The surface covered by this antibody Fv lay on a bacterial recombinase, where a loop bearing a tryptophan and an isoleucine sat among helices rich in charged and polar side chains. All structures and binding outcomes described here were computed, not measured.

Target sequence: MKGKSPSAAQKRFHDALCQNVGCVACRNDWIGNFNVLIHHIDGRTKPEAHWLVLPLCAGHHQDGTGAPGLIAVHPYKARFEARYGKQRDLLVWAIEILQTQGQVVPDAALSAAGMLEAA

Starting design: VH: QVQLQQSGPRLVRPSQTLSLTCAISGDSISNEFYIWSWIRQSPSRGLEWLGRTLYYYQWSNDYAVSVKSRITVNPDTSRNQFTLQLNSVTPEDTALYYCARFETRARPGRPYKDYWGQGTLVTVSS VL: QSALTQPASVSGSPGQSITISCTGTSSDLGLDDFLSWYQQHPDKAPKVLLYEVSKRASGVSSRFSGSKSGNTASLTISGLQAEDQADYHCSSLDSSFHLVFGGGTKLTVL

Predicted complex (target, then binder):
Amino acid sequence: MKGKSPSAAQKRFHDALCQNVGCVACRNDWIGNFNVLIHHIDGRTKPEAHWLVLPLCAGHHQDGTGAPGLIAVHPYKARFEARYGKQRDLLVWAIEILQTQGQVVPDAALSAAGMLEAA
Amino acid sequence: QVQLQQSGPRLVRPSQTLSLTCAISGDSISNEFYIWSWIRQSPSRGLEWLGRTLYYYQWSNDYAVSVKSRITVNPDTSRNQFTLQLNSVTPEDTALYYCARFETRARPGRPYKDYWGQGTLVTVSS
Amino acid sequence: QSALTQPASVSGSPGQSITISCTGTSSDLGLDDFLSWYQQHPDKAPKVLLYEVSKRASGVSSRFSGSKSGNTASLTISGLQAEDQADYHCSSLDSSFHLVFGGGTKLTVL
């Protein structure tokens, strides 16, 4: 069952991740793959759920839905994180890629990822 | 304990194929964390990445645009080695060639380490 | 030409701090987790000093530090020593996931 729909700002953030970052697991292995879905790190029900996301290809997202042999976060979270790092760290990396490309990343995404400095 | 040992000819004639081998000891070429690359170095071009192979549910290769039409990098799991073939060489391909092992993105609790072969100076000349 | 621009040379005296810059476009310098610095002594292969902008590889002295601001990365060597005389290279992955190197910087310790 889906939680609440993402806001317009959250949809733009998701689109930026999919279009400019691609699958972060494939990218970790020097493979460009922009055929991706949005994966919610902590499910869809929390207030920040639509900010705590990763772009993943089907094979890295859910076992049995993509190229065989890929380690999917569902259901193999521990194996996925052993290979690719913690999901929150992958989110930080994805945001840094967007920022380096000159993409605007909303403060809410930065806050959810723990990247806002105290001003 | 991990060692990359290079072999291959040092003199290649223009229009021929340059072939180099990198033999791996102390590690497996099939390790999913490692990216096996060829890099060359010359005074005029500095360090120049040429291409790589890695095991990613199957073998996956990628090559620098500048050499893409002439290069092949092949893994050989039975000999635990990988090769470079560069076709149709010219004097501009004269360089010191290195093989190297890079890691995928570093992970917490694992110190990052790279390993390089000893280098092979290849001269392309008549 | 190199995708990443470094000064050709830099010099310093023992005990000084020096900084080597590495500048690219966003597409050339974009992947912080693959931004590395290598040290290369004469007739030796390069070896990694820093990875992920500022993290020290195994066995690397705390005298080496790294930073990045916009499209410029910096390697700083404090307490300069004679054995620091070497070539220094920055590297990154470009937007096509190809490894790119800077042109290299020769450090002379006077």

Residues were numbered sequentially along each chain, not by an antibody scheme.

## Round 1

Light-chain serine 26 was mutated to histidine and light-chain phenylalanine 97 to glutamine. Ser26 had no consistent contact, while Phe97, in CDR-L3, lay against target Arg27, Trp30, Ile31, Gly32 and Phe34.

The variant was predicted to be a weaker binder than the starting design, which remained the working design. It could not be placed reliably on the target, so its contacts were unknown. Putting a polar amide into a largely hydrophobic patch was a plausible cause, though the mutations were not separated.

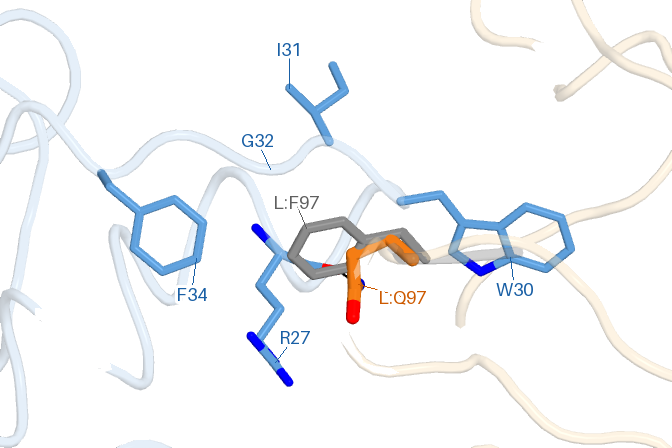
Light-chain phenylalanine 97 to glutamine, with the old side chain gray, the new one orange, and target Arg27, Trp30, Ile31, Gly32 and Phe34 blue. Here and below, any dashes link polar atoms that lie close in one sampled model; the text counts only contacts that most of the models share.

## Round 2

Heavy-chain tyrosine 55 went to isoleucine and heavy-chain arginine 105 to aspartate. Tyr55 had grazed target Arg83, and Arg105, in CDR-H3, had rested on target Trp93.

The pair was flagged as probably indistinguishable from the working design in predicted binding, and was not kept. Neither new residue held a contact. Heavy-chain Arg107 lost its hydrogen bond to the backbone of target Ala82, while the backbone of heavy-chain Thr104 gained one to target Asn28, perhaps offsetting the losses.

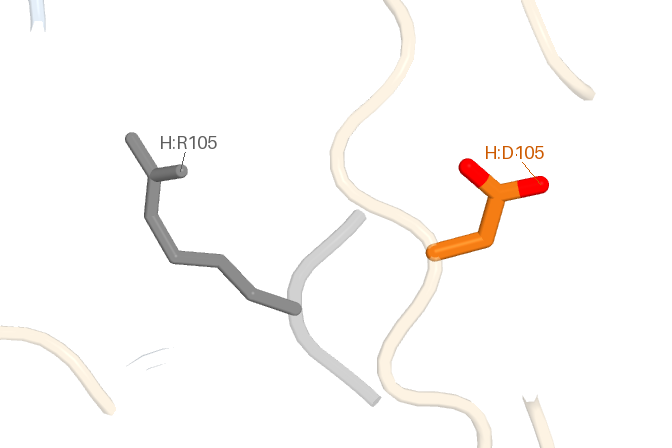
Heavy-chain arginine 105 to aspartate, with the old binder overlaid on the new pose and no target residue near enough to draw.

## Round 3

This round combined heavy-chain tyrosine 56 to histidine with light-chain leucine 93 to aspartate. Tyr56, in CDR-H2, had touched target Cys26, Asp29, Ile31, His60 and Leu70, hydrogen-bonding to His60. Leu93, in CDR-L3, had leaned on target Trp30.

Swapping in these residues was predicted to leave a weaker binder, and both were dropped. No dependable bound arrangement emerged. A carboxylate beside the tryptophan ring would be costly to strip of water, but the histidine could also have contributed.

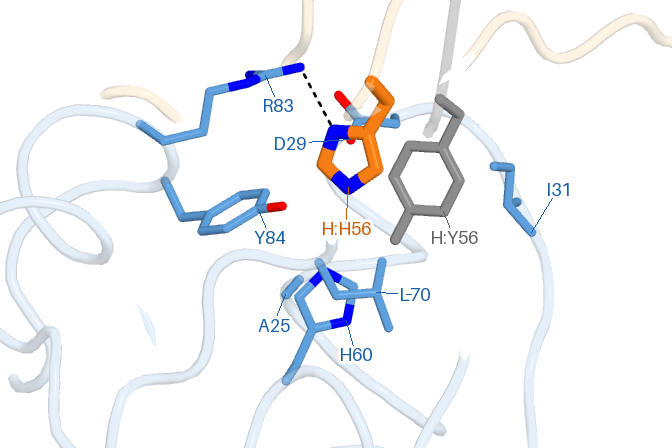
Heavy-chain tyrosine 56 to histidine, with target residues including Asp29, Ile31, His60 and Leu70.

## Round 4

The single mutation was light-chain aspartate 32 to threonine, in CDR-L1. The aspartate had only brushed target Thr100.

In summary, the prediction was an improvement, and the mutation entered the working design. The new threonine hydrogen-bonded to target Thr100. Heavy-chain Arg107 lost its bond to the backbone of target Ala82, and light-chain Leu99 left target Trp30. A small neutral hydroxyl seemed to suit this polar stretch of helix better than a charge with no clear partner.

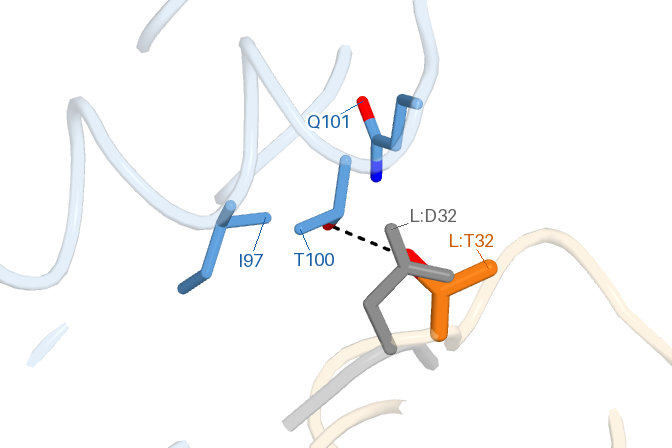
Light-chain aspartate 32 to threonine near target Ile97, Thr100 and Gln101, with the old binder overlaid on the new pose.

## Round 5

In the same loop, light-chain glycine 30 was mutated to arginine. The glycine backbone had hydrogen-bonded to target Gln101.

Carrying the arginine, the binder was expected to attach more firmly, and it became the working design. The backbone bond persisted, and the changes appeared elsewhere. The heavy-chain Thr104 backbone bonded to target Trp30, heavy-chain Arg107 bonded to the backbone of target Arg83, and light-chain Phe97 met target Phe34. A backbone bond between heavy-chain Arg105 and target Asn28 disappeared. The arginine's own contacts did not explain the gain, which may have reflected a resettling of the interface.

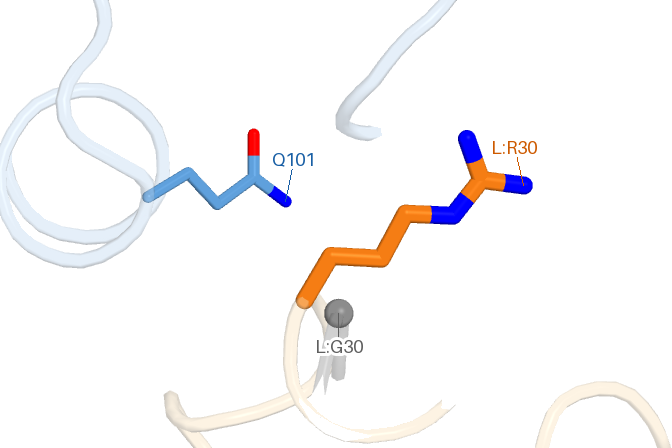
Light-chain glycine 30 to arginine, beside target Gln101.

## Round 6

Light-chain arginine 30 went to tyrosine and light-chain phenylalanine 97 to methionine. Arg30 had held the backbone bond to target Gln101, and Phe97 had covered target Arg27, Trp30, Ile31, Gly32 and Phe34.

Modelled engagement of the target waned, so the working design stood. The tyrosine touched target Gln101 without the hydrogen bond, and the methionine no longer reached target Gly32 or Phe34. Other shifts included new light-chain contacts with target Trp93. As in round 1, removing the phenyl ring accompanied a decline, suggesting that its breadth mattered, although a second mutation again obscured the cause.

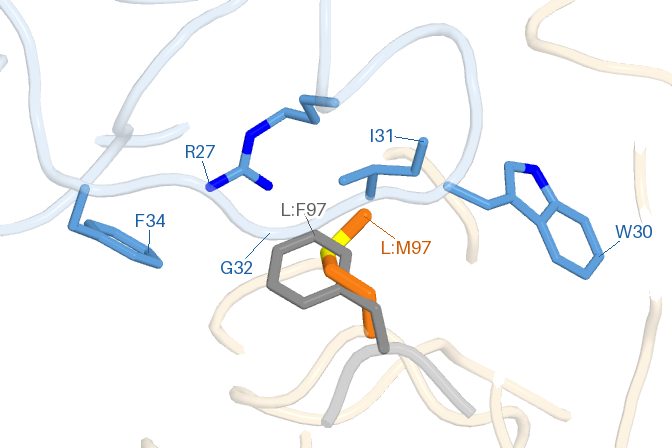
Light-chain phenylalanine 97 to methionine, with target Arg27, Trp30, Ile31, Gly32 and Phe34.

## Round 7

Heavy-chain leucine 54 was mutated to methionine and heavy-chain threonine 104 to lysine. Leu54, in CDR-H2, had touched target Asp29. Thr104, in CDR-H3, had touched target Asn28 and bonded through its backbone to target Trp30.

This variant was computed to be a stronger binder than the working design and replaced it. The methionine lay against target Ile31. The lysine kept the backbone bond and formed a salt bridge with target Asp29, despite approaching the positive target Arg83. Pairing charge with opposite charge and one hydrophobic side chain with another probably helped, though neither mutation could be credited alone.

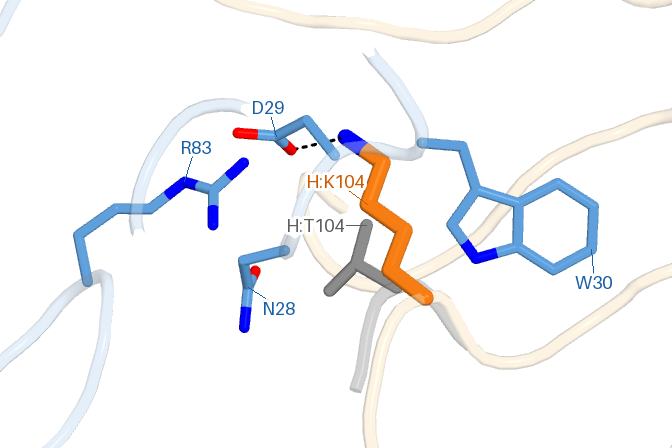
Heavy-chain threonine 104 to lysine, with target Asn28, Asp29, Trp30 and Arg83.

## Round 8

Heavy-chain methionine 54 went to isoleucine and heavy-chain arginine 105 to tyrosine. Met54 had contacted target Ile31, and Arg105 had lain along target Asn28 and Trp93.

The prediction flagged this pair as probably far looser than the working design, and it was discarded. The isoleucine left target Ile31 and only skimmed Asp29, while the tyrosine retained target Trp93 but not Asn28. Light-chain Lys68 also lost its bond to the backbone of target Thr100. Since round 2 had tolerated removing Arg105, lost charge seemed an insufficient explanation. The tyrosine's bulk or the isoleucine's branching was more plausible.

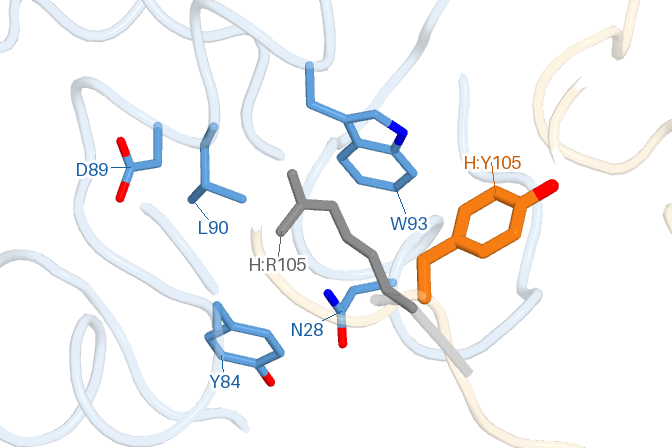
Heavy-chain arginine 105 to tyrosine, with target Asn28, Tyr84, Asp89, Leu90 and Trp93.

## Round 9

The mutations were heavy-chain tyrosine 56 to leucine and heavy-chain glutamate 103 to threonine. Tyr56 had touched target Asp29, Ile31, His60 and Leu70, whereas Glu103, in CDR-H3, had scarcely reached target Trp30.

Swapping in both left a stronger predicted binder, which became the working design. The leucine contacted only target Asp29, and the threonine remained marginal. Hydrogen bonds appeared from heavy-chain Arg105 to target Asn28 and from heavy-chain Arg107 to the backbone of target Ala82, and light-chain Thr32 met target Gln101. The smaller side chain may have let neighboring loops settle, or removing the glutamate's charge may have helped.

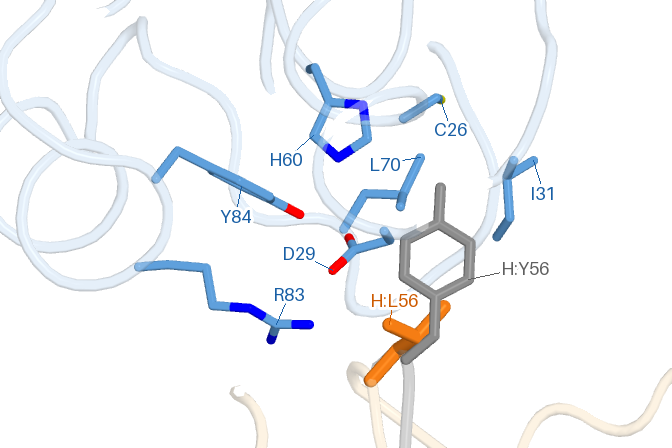
Heavy-chain tyrosine 56 to leucine, with target residues including Asp29, Ile31, His60 and Leu70.

## Round 10

Light-chain leucine 31, in CDR-L1, was mutated to tyrosine. The leucine had made glancing contact with target Arg27.

The computed result amounted to a neutral change, and leucine was retained. The tyrosine reached target Phe34, but heavy-chain Arg107 lost its bond to target Ala82 and light-chain Thr32 withdrew from target Gln101. The added aromatic contact apparently only balanced those losses.

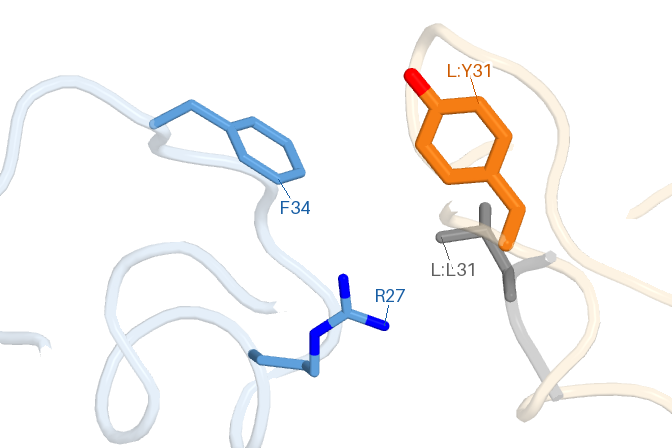
Light-chain leucine 31 to tyrosine, with target Arg27 and Phe34.

## Round 11

In CDR-H1, heavy-chain glutamate 32 went to glycine and heavy-chain isoleucine 35 to serine. Glu32 had formed a salt bridge with target Arg83, and Ile35 had flanked target Trp30.

Carrying both, the binder was predicted to attach far less firmly, and neither was kept. The glycine offered target Arg83 a backbone hydrogen bond instead, and the serine still touched target Trp30. Amid other rearrangements, heavy-chain Met54 lost target Asp29 and Ile31, and heavy-chain Arg105 lost its bond to target Asn28. Either the missing salt bridge or poorer hydrophobic cover for the tryptophan could have been responsible.

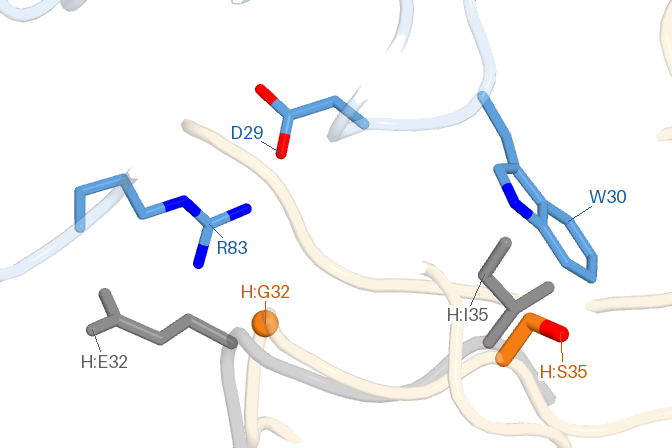
Heavy-chain glutamate 32 to glycine and isoleucine 35 to serine, with target Asp29, Trp30 and Arg83.

## Round 12

Heavy-chain isoleucine 35, which sat against target Trp30, was mutated to valine.

Predicted engagement persisted essentially unchanged, and the working design kept isoleucine. The valine held the tryptophan contact. Heavy-chain Arg52 and Lys104 gained contacts with target Trp30, while light-chain Phe97 lost target Arg27 and Phe34. A slightly smaller side chain seemed acceptable here when it stayed hydrophobic.

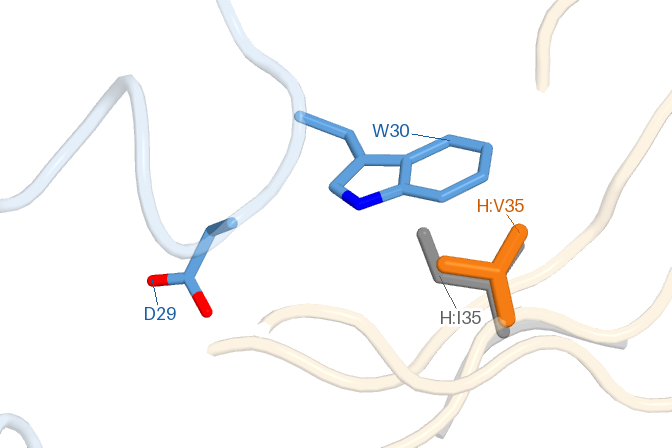
Heavy-chain isoleucine 35 to valine, with target Asp29 and Trp30.

## Round 13

Heavy-chain glutamate 32 to glycine was paired with heavy-chain isoleucine 35 to phenylalanine. The old residues had supplied the salt bridge to target Arg83 and a contact with target Trp30, respectively.

The variant was modelled as about the same as the working design in binding, and was not adopted. The glycine backbone again bonded to target Arg83. The phenylalanine met target Trp30, which heavy-chain Phe102 ceased to touch. Only position 35 distinguished this variant from round 11, implicating the serine in that large decline. The salt bridge looked dispensable, unless the new ring had compensated for it.

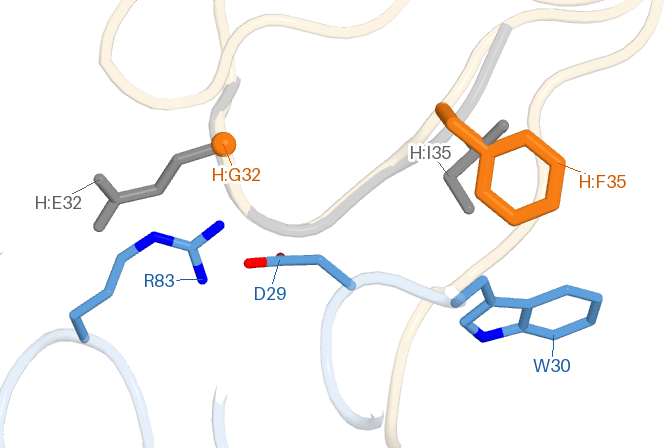
Heavy-chain glutamate 32 to glycine and isoleucine 35 to phenylalanine, with target Asp29, Trp30 and Arg83.

## Round 14

Heavy-chain threonine 103 went to arginine and light-chain valine 53 to threonine. Thr103 had been at the fringe of target Trp30, and Val53, in CDR-L2, had rested against target Thr100.

The pair was flagged in prediction as probably looser than the working design, and was set aside. The arginine stayed peripheral, and the new threonine had no lasting contact. Heavy-chain Lys104 lost its backbone bond to target Trp30, and heavy-chain Arg105 lost side-chain bonds to target Asn28 and Tyr84, although new backbone bonds formed to target Asn28 and Arg83. Another positive charge may have disturbed the already basic CDR-H3, or the lost valine contact may have mattered.

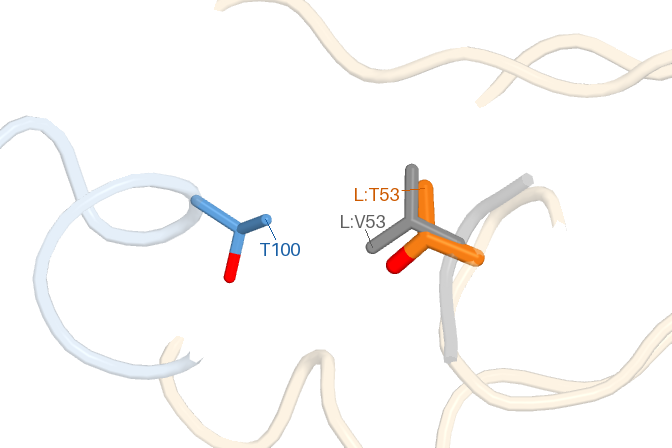
Light-chain valine 53 to threonine, beside target Thr100.

## Round 15

Light-chain aspartate 33, in CDR-L1, was mutated to glutamate. The aspartate had formed a salt bridge with target Arg27 and touched target Trp93 and Ile97.

Swapping in glutamate was expected to leave an about equally good binder, so aspartate stayed. The salt bridge and the contact with target Ile97 survived, but that with Trp93 did not. Light-chain Thr32 and Val53 also parted from target Gln101 and Thr100, respectively. Preserving the charge pair probably mattered more than side-chain length.

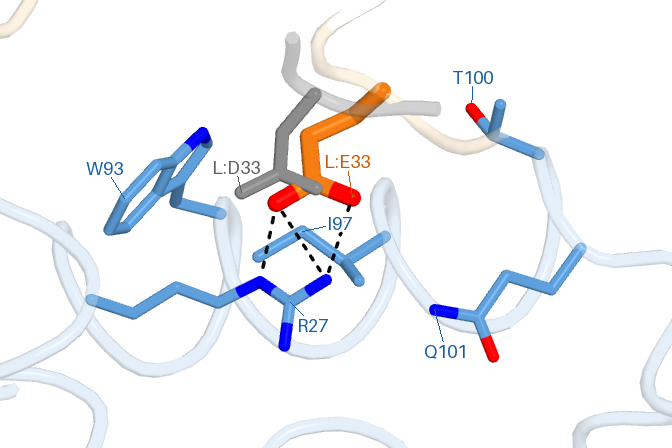
Light-chain aspartate 33 to glutamate, with target Arg27, Trp93, Ile97, Thr100 and Gln101.

## The final design and what the predictions favored

The best design overall was that of round 9, predicted to bind far better than the start. It carried light-chain glycine 30 to arginine and aspartate 32 to threonine, together with heavy-chain leucine 54 to methionine, tyrosine 56 to leucine, glutamate 103 to threonine and threonine 104 to lysine. Its interface was modelled with confidence and included a hydrogen bond from light-chain Arg30 to target Asn20.

Final design: VH: QVQLQQSGPRLVRPSQTLSLTCAISGDSISNEFYIWSWIRQSPSRGLEWLGRTMYLYQWSNDYAVSVKSRITVNPDTSRNQFTLQLNSVTPEDTALYYCARFTKRARPGRPYKDYWGQGTLVTVSS VL: QSALTQPASVSGSPGQSITISCTGTSSDLRLTDFLSWYQQHPDKAPKVLLYEVSKRASGVSSRFSGSKSGNTASLTISGLQAEDQADYHCSSLDSSFHLVFGGGTKLTVL

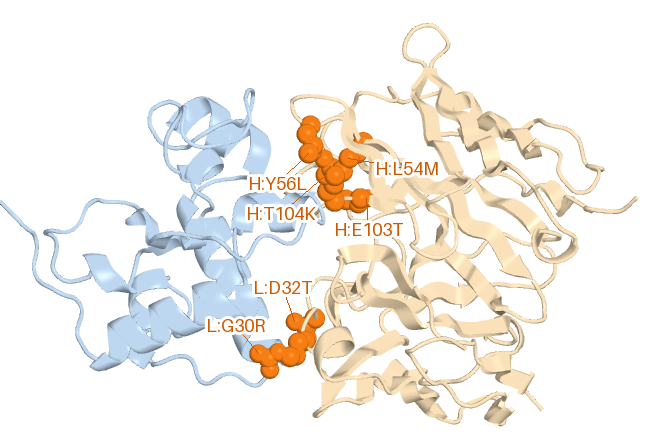
The whole final complex, with the target pale blue, the binder pale orange and side chains that differ from the start as orange spheres.

The predictions favored a hydrophobic enclosure for target Trp30 and Ile31, built from heavy-chain Ile35, Met54 and Phe102 and light-chain Phe34, Leu93 and Phe97. Heavy-chain position 35 also accepted valine or, alongside a second mutation, phenylalanine. Leucine at heavy-chain 56, paired with threonine at 103, was preferred even though it touched less of the target than tyrosine had.

Around that core, they favored matched polar partners: lysine at heavy-chain 104 for target Asp29, either acidic residue at light-chain 33 for target Arg27, and threonine at light-chain 32 for target Thr100. That threonine and arginine at light-chain 30 were the only gains traced to single mutations.

The clearest thing to avoid was a small polar residue such as serine at heavy-chain 35. With less certainty, because each came in a pair, the predictions also disfavored replacing light-chain Phe97, making light-chain 93 acidic or 53 polar, and placing isoleucine at heavy-chain 54, arginine at 103 or tyrosine at 105.